# Binder design review: HD domain-containing protein (Bacteria)

The target is an HD domain-containing protein from Bacteria.

Target sequence: MDADFIQILNFLHKAEGLKRELRHSWLSDGRQESVAEHSWRMSLMGILLVPYIKQKINIAHLLQMIICHDLVEIEVVIQHNEADIFYMV

Starting minibinder, the first baseline: EEREATEDDYEVILAIFDFADEQDARGRGPYALLFLVPTSPLAAERGLSLAEMAREMDEEDIEEILRRYEGEGLEEAARVFRRALEAVRRR

A model of the two together, with the target as the first chain:
Amino acid sequence: MDADFIQILNFLHKAEGLKRELRHSWLSDGRQESVAEHSWRMSLMGILLVPYIKQKINIAHLLQMIICHDLVEIEVVIQHNEADIFYMV
Amino acid sequence: EEREATEDDYEVILAIFDFADEQDARGRGPYALLFLVPTSPLAAERGLSLAEMAREMDEEDIEEILRRYEGEGLEEAARVFRRALEAVRRR
């Protein structure tokens, strides 16, 4: 099995935890927001608003930045025990 | 006249998305997204001013987010929120 593919599967396994990783942010009903919910909401904003932004936006790049933005929280949590991975992007 | 977005432009966009999401969760609506719309043909057609677009934003919240992005070194995003703060203070 390709080692890069296995690394992707392991990363996806860690990223599943973003459904339970809570942000310092609260939803309108008082529940604390998960990282995954935040990523979903920002992605929705990107998909709907790109046609209205004056600059020419590469939607794939925007969506990648949104996901990487929130994946830093995994790496920041790991790296509050370990190093910040955001510098890799 | 449309230009390709730079990495700084993407940074500003993400910052505005994040702020708008926080405001909406507080029941104030996602109106910070209007900072992005003024650069579109639709916003130009409607003649919206920055103050009108920021109407639903609380000055204190803009100050808080500005300090956050300044502290993170996100200078282009901070610049947008400084302009918003000035506009809100002038209304």
């Amino acid at each position: 099995m390709d080692a890069d593919f296995i690394q992707i599967l392991n990363f996806l396994h860690k990223a599943e935890g973003l459904k339970r990783e809570l942000r310092h942010s609260w939803l309108s009903d008082g529940r604390q927001e998960s990282v995954a919910e935040h990523s979903w909401r920002m992605s929705l904003m990107g998909i709907l608003l790109v046609p209205y932004i004056k600059q020419k936006i590469n939607i794939a790049h925007l969506l990648q930045m949104i996901i990487c933005h929130d994946l830093v929280e995994i790496e920041v949590v790991i790296q509050h025990n370990e190093a910040d991975i955001f510098y890799m992007v | 006249e449309e230009r390709e977005a730079t990495e700084d432009d993407y940074e500003v966009i993400l910052a505005i998305f994040d702020f708008a999401d926080e405001q909406d969760a507080r029941g104030r609506g996602p109106y910070a997204l209007l900072f992005l719309v003024p650069t579109s043909p639709l916003a130009a057609e409607r003649g919206l001013s920055l103050a009108e677009m920021a109407r639903e934003m609380d000055e204190e919240d803009i100050e808080e987010i500005l300090r956050r992005y300044e502290g993170e070194g996100l200078e282009e995003a901070a610049r947008v929120f400084r302009r918003a703060l000035e506009a809100v203070r002038r209304r």

Nothing described here has been made or tested in a laboratory; the structures are computed, and every binding effect is a prediction.

## Helix 1: the polar end and the tyrosine

The first mutant carries p.Glu7Ala/p.Asp24Gly/p.Ala25Gln. It is a drop: predicted to bind the target far worse, so the baseline stays. In the baseline, binder Glu7 hydrogen-bonds to target His61, and binder Asp24 forms a salt bridge with target Arg41. Ala25 only grazes target Trp26, Leu27 and Ser28. The mutant yields no binding pose that can be trusted, so its new contacts are unknown. Alanine and glycine cannot replace the two polar partnerships, which may explain much of the loss, but the three mutations are not separated.

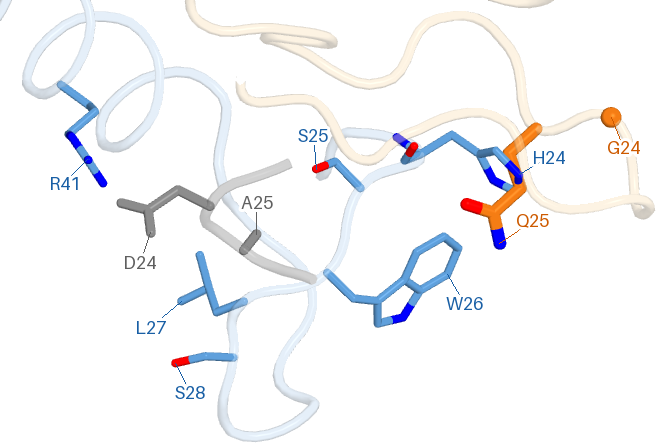
p.Ala25Gln and p.Asp24Gly laid onto the earlier design's pose, with the old side chains gray, the new ones orange and target residues including Trp26, Ser28 and Arg41 blue. Dashes in these pictures mark polar contacts in a single prediction; a bond that most other predictions lack is treated as absent in the text.

Next comes p.Glu4Lys/p.Tyr10Arg/p.Asp18Ala. With these mutations, the binder likely ranks far below the baseline, which is kept. Tyr10 is a broad contact in the baseline: it packs against target Ile57, His61, Leu62 and Met65 and hydrogen-bonds to the backbone of Asn58. Glu4 rests on target Lys56, and Asp18 hydrogen-bonds to target His38. The model again gives no reliable pose. A charged arginine is probably a poor substitute for an aromatic ring among these largely nonpolar neighbors, though the other two mutations may contribute.

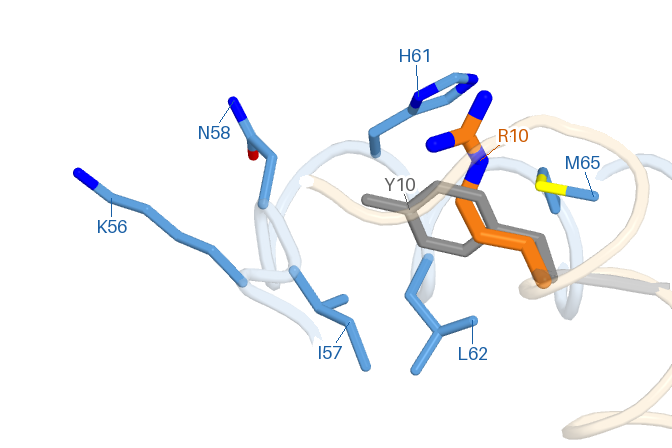
p.Tyr10Arg beside target residues Ile57, Asn58, His61, Leu62 and Met65.

## Helix 2: facing target residues 52 to 55

The next mutant joins p.Thr39Phe to p.Arg82Glu, the latter far along the chain in helix 5. With both installed, the binder should prove superior by prediction, and it becomes the new baseline. Thr39 had packed on target Lys54, yet Phe39 makes no lasting contact with the target, and position 82 has none before or after. The visible gains belong to neighboring Ser40, which now packs on target Ile53, hydrogen-bonds to the backbone of Lys54 and uses its own backbone to hydrogen-bond to Gln55. Asp9 loses its packing on Gln55, and Leu42 its packing on Tyr52. The new Ser40 contacts may help, but nothing shows which mutation brings them.

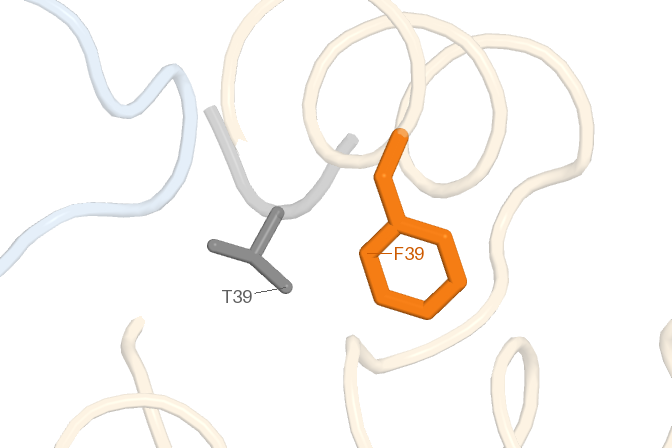
p.Thr39Phe, with the old binder laid onto the new pose; no target residue lies close enough to be drawn.

## Helix 1: the methionine patch

Annotation for p.Glu2Pro/p.Phe17Leu/p.Gly73Asp: probably a better binder. This mutant becomes the baseline. Phe17 had packed on target Met45, Gly46 and Leu49; Leu17 packs on Met42, Met45 and Gly46. Pro2 makes only faint contact with target Lys54 and Lys56, and Asp73 makes none. Nearby, Asp18 gains a salt bridge with target Arg23, while Asp21 gives up one with Arg41 and packs on His38 instead. Leucine keeps the nonpolar character this patch appears to favor, but the gain belongs to the three mutations together.

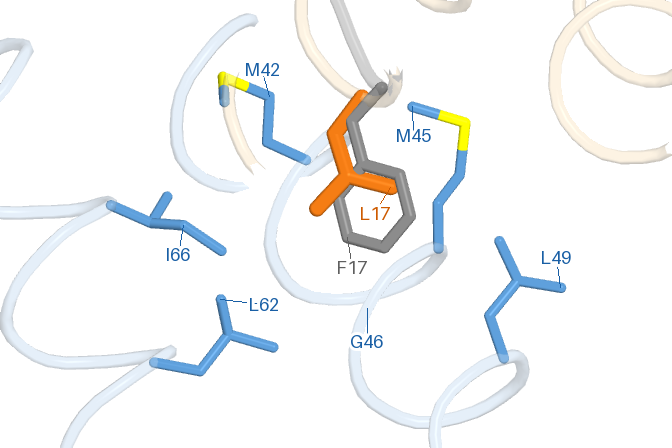
p.Phe17Leu beside target residues Met42, Met45, Gly46, Leu49, Leu62 and Ile66.

## The N-terminal strand and helix 3

The p.Glu4Lys mutation returns, now paired with p.Leu48Tyr. Predicted binding strength for this mutant seems level with the baseline, which is retained. Lys4 makes only light contact with target Gln55 and Lys56, and Tyr48 loses the slight touch Leu48 had on Gln55. Elsewhere, Pro2 and Asp9 gain contacts with Gln55 and Glu7 packs on Met65, while Ser40 loses its packing on Ile53 and a hydrogen bond to Gln55, and Leu50 comes off Gln55. These exchanges may roughly cancel. Lysine facing Lys56 puts like charges near each other, yet here the model tolerates it.

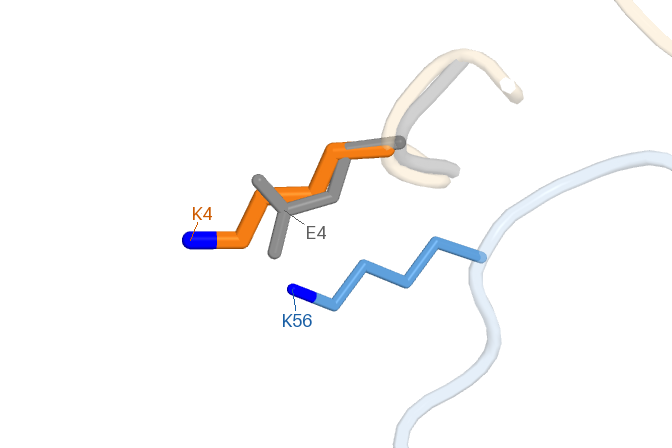
p.Glu4Lys beside target residue Lys56.

The following mutant is p.Glu4Gln/p.Glu11Tyr/p.Leu50Gln. Benchmarked against the baseline, it ranks far lower for predicted binding and is not carried forward. Gln4 packs on target Lys56 and Tyr11 on target Met65, both firmer contacts than before. Gln50, however, loses the packing Leu50 had on target Gln55. Ile13, Ala20 and Ala25 also lose packing, on Leu62, Met45 and Trp26 respectively, although Asp21 regains a salt bridge with Arg41. Trading a nonpolar leucine for a polar side chain may hurt, but these contacts do not fully explain so large a fall.

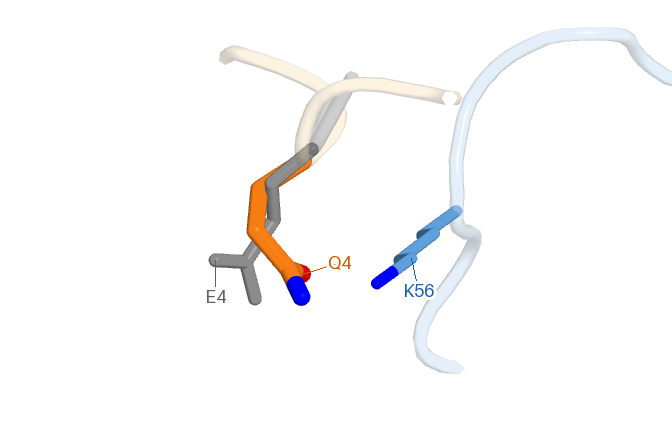
p.Glu4Gln beside target residue Lys56.

## Polar contacts on helices 1 and 2

The p.Asp21Ala/p.Ser40Ile mutant is another drop, expected to bind far worse than the baseline, which stands. Asp21 sits near target Glu33, a like charge, but also hydrogen-bonds to His38 and packs on His38 and Arg41. Ala21 keeps none of that and packs on Met45. Ile40 still packs on Ile53 and now on Lys54, but the Ser40 hydrogen bonds to the Lys54 backbone and to Gln55 are gone. Asp18 also loses its salt bridge with Arg23. The likely reason is that two nonpolar side chains cannot replace the lost polar contacts; the share of each is unresolved.

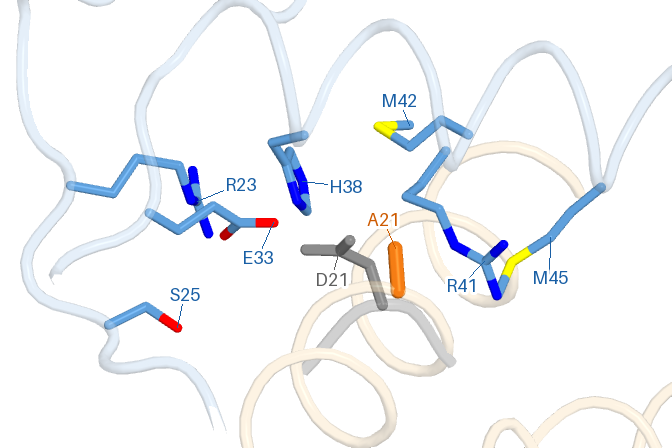
p.Asp21Ala beside target residues including Arg23, Glu33, His38, Arg41 and Met45.

## The nonpolar face of helix 1

In p.Ala5Leu/p.Ile13Val/p.Leu17Ala, one side chain grows and two shrink. With them, the binder likely ranks below the baseline, which stays in place. Leu5 packs on target Gln55, Lys56 and Ile57, but the backbone-to-backbone hydrogen bonds that Ala5 and Arg3 made with Lys56 both disappear. Val13 keeps Leu62 and loses Ile53 and Ile57. Ala17 keeps Met42 and loses Met45 and Gly46. Smaller side chains at 13 and 17 plausibly cover less nonpolar surface, but the effect of Leu5 cannot be separated from theirs.

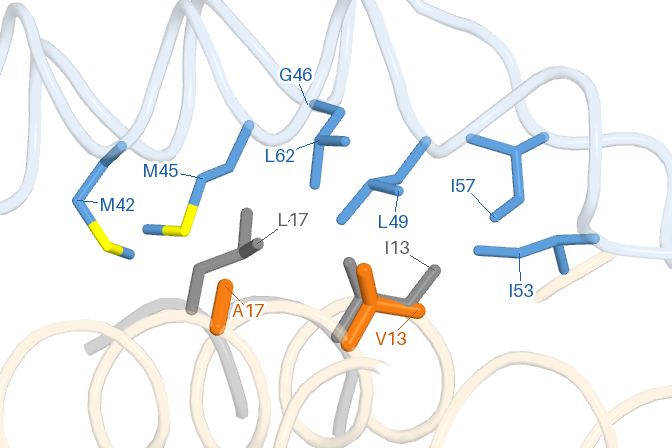
p.Leu17Ala and p.Ile13Val beside target residues including Met42, Met45, Ile53, Ile57 and Leu62.

## Asp18 and the edges of the interface

The next mutant is p.Pro2Gln/p.Asp18Ile/p.Leu50Ser. With it installed, the binder is predicted to prove inferior, and the baseline remains. Gln2 gains real contacts: it packs on target Lys54, Gln55 and Lys56 and hydrogen-bonds to the backbones of Lys54 and Gln55. Ile18 still packs on His38 and Met42, but loses the Asp18 salt bridge with Arg23 and hydrogen bond to His38. Ser50 no longer holds Gln55, and Ser40 loses its contacts with Ile53, Lys54 and Gln55. The gains at position 2 evidently do not offset the rest; an uncharged isoleucine cannot pair with Arg23.

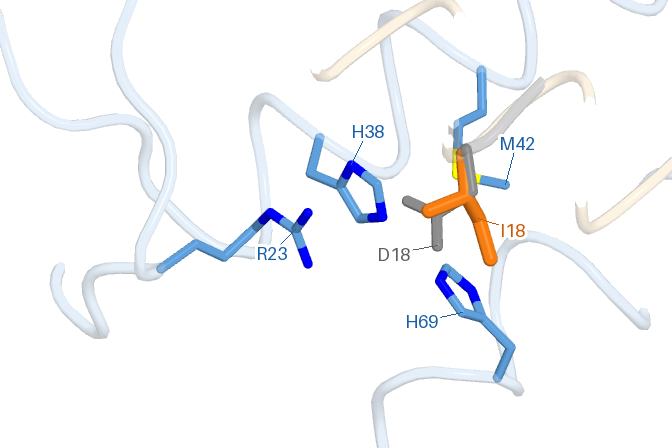
p.Asp18Ile beside target residues Arg23, His38, Met42 and His69.

## Tyr10 and Leu50

Annotation for p.Tyr10Asn/p.Leu50Ser: probably a far worse binder. The baseline is unchanged. Asn10 retains only the packing on target Met65, losing Ile57, His61, Leu62 and the hydrogen bond to the Asn58 backbone. Ser50 replaces leucine's packing on Gln55 with hydrogen bonds to that same residue, from both its side chain and its backbone. Asparagine is smaller than tyrosine and not aromatic, so the lost coverage at position 10 is the likelier cause, although the pair is never split.

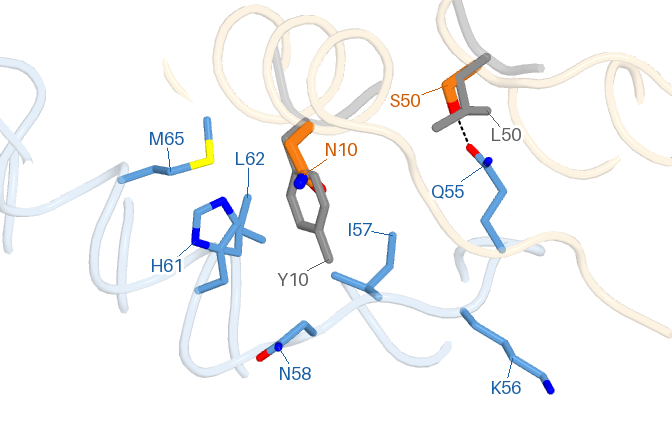
p.Tyr10Asn and p.Leu50Ser beside target residues including Gln55, Ile57, Asn58, His61 and Met65.

## Asp24, Ser40 and Leu50

Now p.Asp24Lys, p.Ser40Asp and p.Leu50Phe arrive together. Predicted binding strength for the mutant seems far lower than for the baseline, which is kept. The binder shifts on the target. Lys24 replaces the salt bridge to Arg41 with a faint touch on Ser28, and neither Asp40 nor Phe50 keeps a lasting contact. Ile13 comes away from Ile53, and Asp18 loses Arg23, though Asp21 gains a salt bridge with Arg41. Lysine has the same charge as Arg41, a plausible part of the problem, but the shifted pose blurs any assignment to one position.

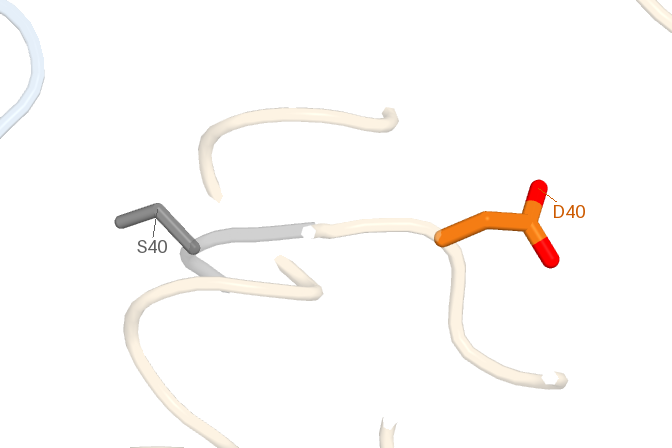
p.Ser40Asp, with the old binder laid onto the new pose; no target residue lies close enough to be drawn.

## The center of helix 1

The mutant p.Tyr10Leu/p.Leu17Gln/p.Asp18Gln changes three contact residues. Benchmarked against the baseline, it ranks far lower for predicted binding, so the baseline holds. Tyr10 makes the broad contact already described, Leu17 packs on target Met42, Met45 and Gly46, and Asp18 pairs with Arg23 and His38. No dependable pose emerges for the mutant. Leu10 is nonpolar but lacks the aromatic ring and hydroxyl, Gln17 places a polar group among methionines, and Gln18 removes a charge. Any of these may matter.

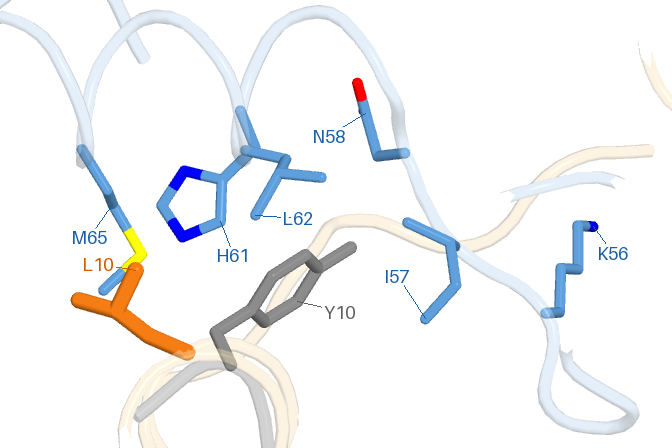
p.Tyr10Leu laid onto the earlier design's pose, beside target residues including Ile57, Asn58, His61, Leu62 and Met65.

The same helix then takes p.Leu17Asn/p.Asp24Ser/p.Ala25Trp. This is a drop, with far worse binding predicted, and the baseline continues. Asn17 still packs on Met42 and Met45 but not on Gly46. Ser24 loses the salt bridge with Arg41. Trp25 only brushes Leu27 and Gly30, where Ala25 had packed on Trp26. The binder also shifts: Ala5 loses its backbone hydrogen bond with Lys56, Glu7 its hydrogen bond to His61, and Tyr10 its packing on Ile57. The bulk of tryptophan, the missing charge and the polar asparagine are all possible causes.

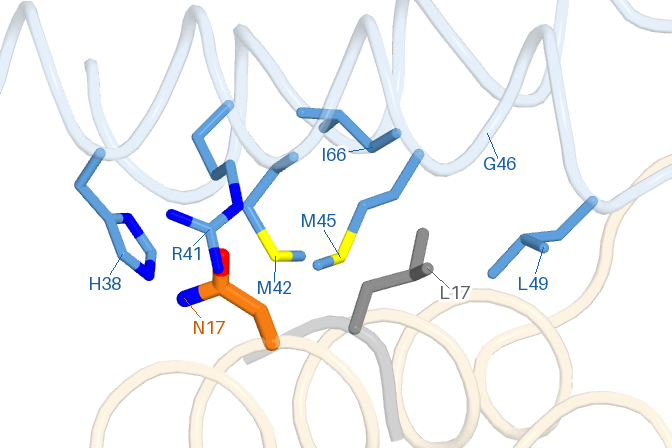
p.Leu17Asn beside target residues including His38, Met42, Met45, Gly46 and Leu49.

## Helix 2: the two prolines

Two prolines change in p.Pro38Met/p.Pro41Ser. With both mutations, the binder likely ranks above the baseline and takes over that role. Met38, like Pro38, makes no lasting contact with the target. Ser41 packs on target Lys54, as Pro41 did. Other packing is actually lost: Ile13 comes off Ile53 and Leu62, and Ala20 off Met45. The contacts therefore do not explain the improvement, and the two mutations share whatever credit is due.

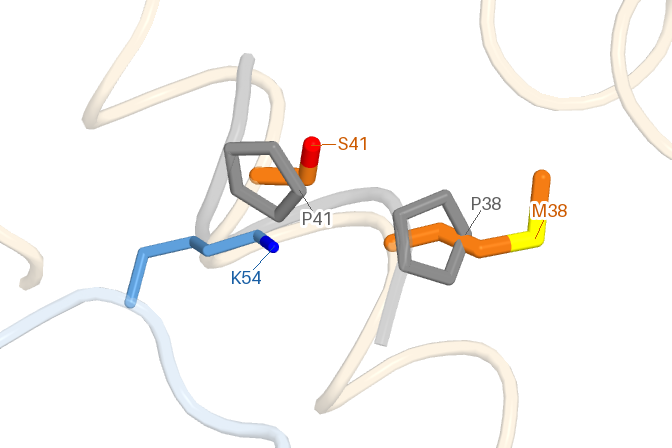
p.Pro41Ser and p.Pro38Met beside target residue Lys54.

## Helix 2 against Lys54

Larger side chains enter helix 2 with p.Ser40Tyr/p.Ala44Arg. With these installed, the binder is expected to prove inferior, and the baseline stays. Tyr40 makes plenty of contact, packing on target Ile53, Lys54 and Gln55 and hydrogen-bonding to the backbones of Lys54 and Gln55. Arg44 barely meets Lys54, on which Ala44 had packed. Val37 loses Tyr52, Ser41 loses Lys54 and Leu50 loses Gln55. The bulk of tyrosine may disturb these neighbors, and arginine shares Lys54's positive charge, but the two effects are not separated.

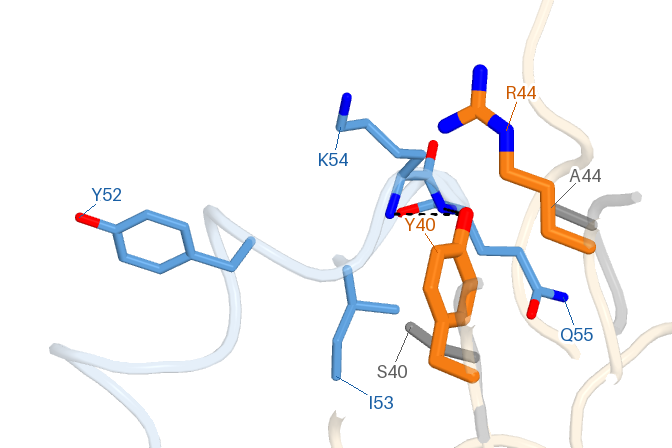
p.Ser40Tyr and p.Ala44Arg beside target residues Tyr52, Ile53, Lys54 and Gln55.

## Glu7 and Asp21

Annotation for p.Glu7His/p.Asp21Leu: probably a worse binder. The baseline is kept. His7 loses the hydrogen bond to target His61 and only skims Met65. Leu21 packs widely, on His38, Arg41, Met42 and Met45, and removes the like charge near Glu33. That extra packing does not rescue the mutant. The lost hydrogen bond at position 7 is a reasonable suspect, but the leucine may also be at fault.

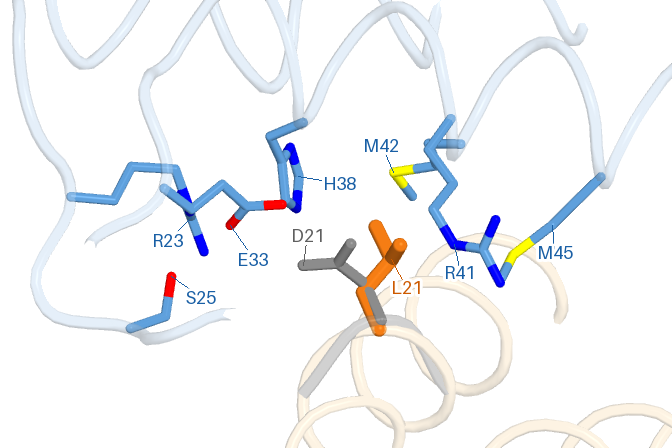
p.Asp21Leu beside target residues including Glu33, His38, Arg41, Met42 and Met45.

## Asp18 and the C-terminus

A longer acid appears in p.Asp18Glu/p.Arg91Trp. Predicted binding strength for this mutant seems level with the baseline, which therefore remains. Glu18 keeps the salt bridge with target Arg23 and the hydrogen bond to His38, adds one to His69, and packs on His38 rather than Met42. Trp91 loses the slight touch Arg91 had on His69. Retaining the negative charge probably explains why position 18 accepts the change.

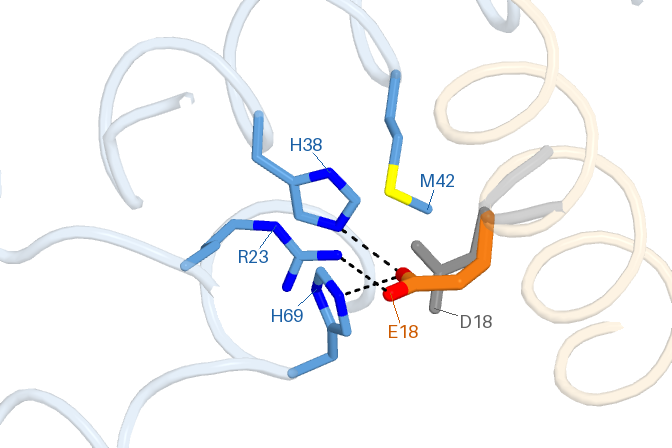
p.Asp18Glu beside target residues Arg23, His38, Met42 and His69.

## Tyr10 and Ser40

The last mutant is p.Tyr10Gln/p.Ser40Glu. Benchmarked against the baseline, it ranks far lower for predicted binding and is set aside. Tyr10 still has its full set of contacts in the baseline, and Ser40 packs on Ile53 while hydrogen-bonding to the Lys54 backbone and, through its own backbone, to Gln55. The mutant gives no trustworthy pose. Glutamine lacks the aromatic ring, which may matter most, but Glu40 cannot be cleared.

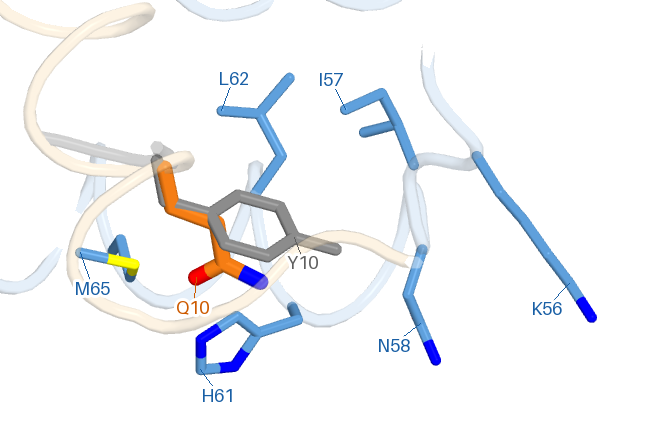
p.Tyr10Gln laid onto the earlier design's pose, beside target residues including Ile57, Asn58, His61, Leu62 and Met65.

The best design overall is the p.Pro38Met/p.Pro41Ser mutant, which also carries the mutations from the two earlier improvements. It is predicted to bind far better than the starting design.

Final design: EPREATEDDYEVILAILDFADEQDARGRGPYALLFLVMFSSLAAERGLSLAEMAREMDEEDIEEILRRYEGEDLEEAARVFERALEAVRRR

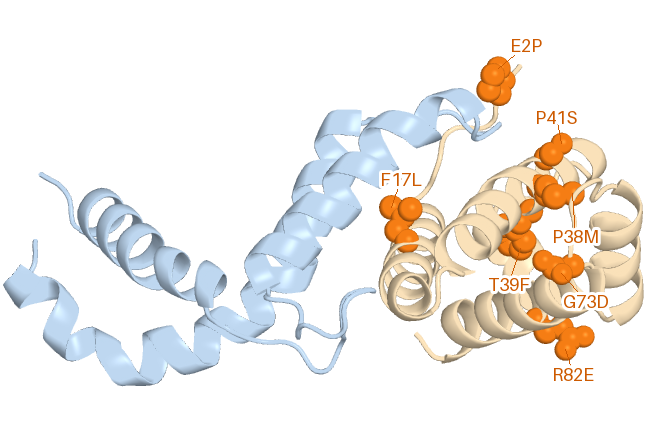
The whole final complex, target pale blue and binder pale orange, with the side chains that differ from the start shown as orange spheres.

## What this target wants from a binder

The predictions favor a tyrosine at binder position 10, against target Ile57, His61, Leu62 and Met65. Arginine, asparagine, leucine and glutamine all appear there in far weaker mutants, though always with other mutations.

Position 17 should be nonpolar and fill the space beside target Met42, Met45 and Gly46. Leucine is part of an improvement; alanine, glutamine and asparagine appear only in losing mutants.

Position 18 wants an acid for Arg23 and His38, and aspartate and glutamate seem interchangeable. An acid at 24, facing Arg41, also looks worth keeping, as does Glu7 facing His61. Asp21 is less certain: it lies near Glu33, yet both mutants that replace it lose ground.

On helix 2, the small, polar Ser40 is the safest choice against Ile53, Lys54 and Gln55; isoleucine, aspartate, tyrosine and glutamate all accompany losses. Leu50 likewise looks better left alone. Position 4 is more forgiving, since lysine is tolerated in one mutant.

Avoid losing charge opposite Arg23 and Arg41, placing positive charge against Arg41 or Lys54, and putting polar groups among the methionines. Extra contact is not enough by itself: Gln2, Leu21 and Tyr40 all gain contacts in mutants that rank lower. Conversely, the improvements that include Phe39, Met38 and Ser41 are not explained by direct contacts from those residues, so they are best kept as sets until each mutation is examined alone.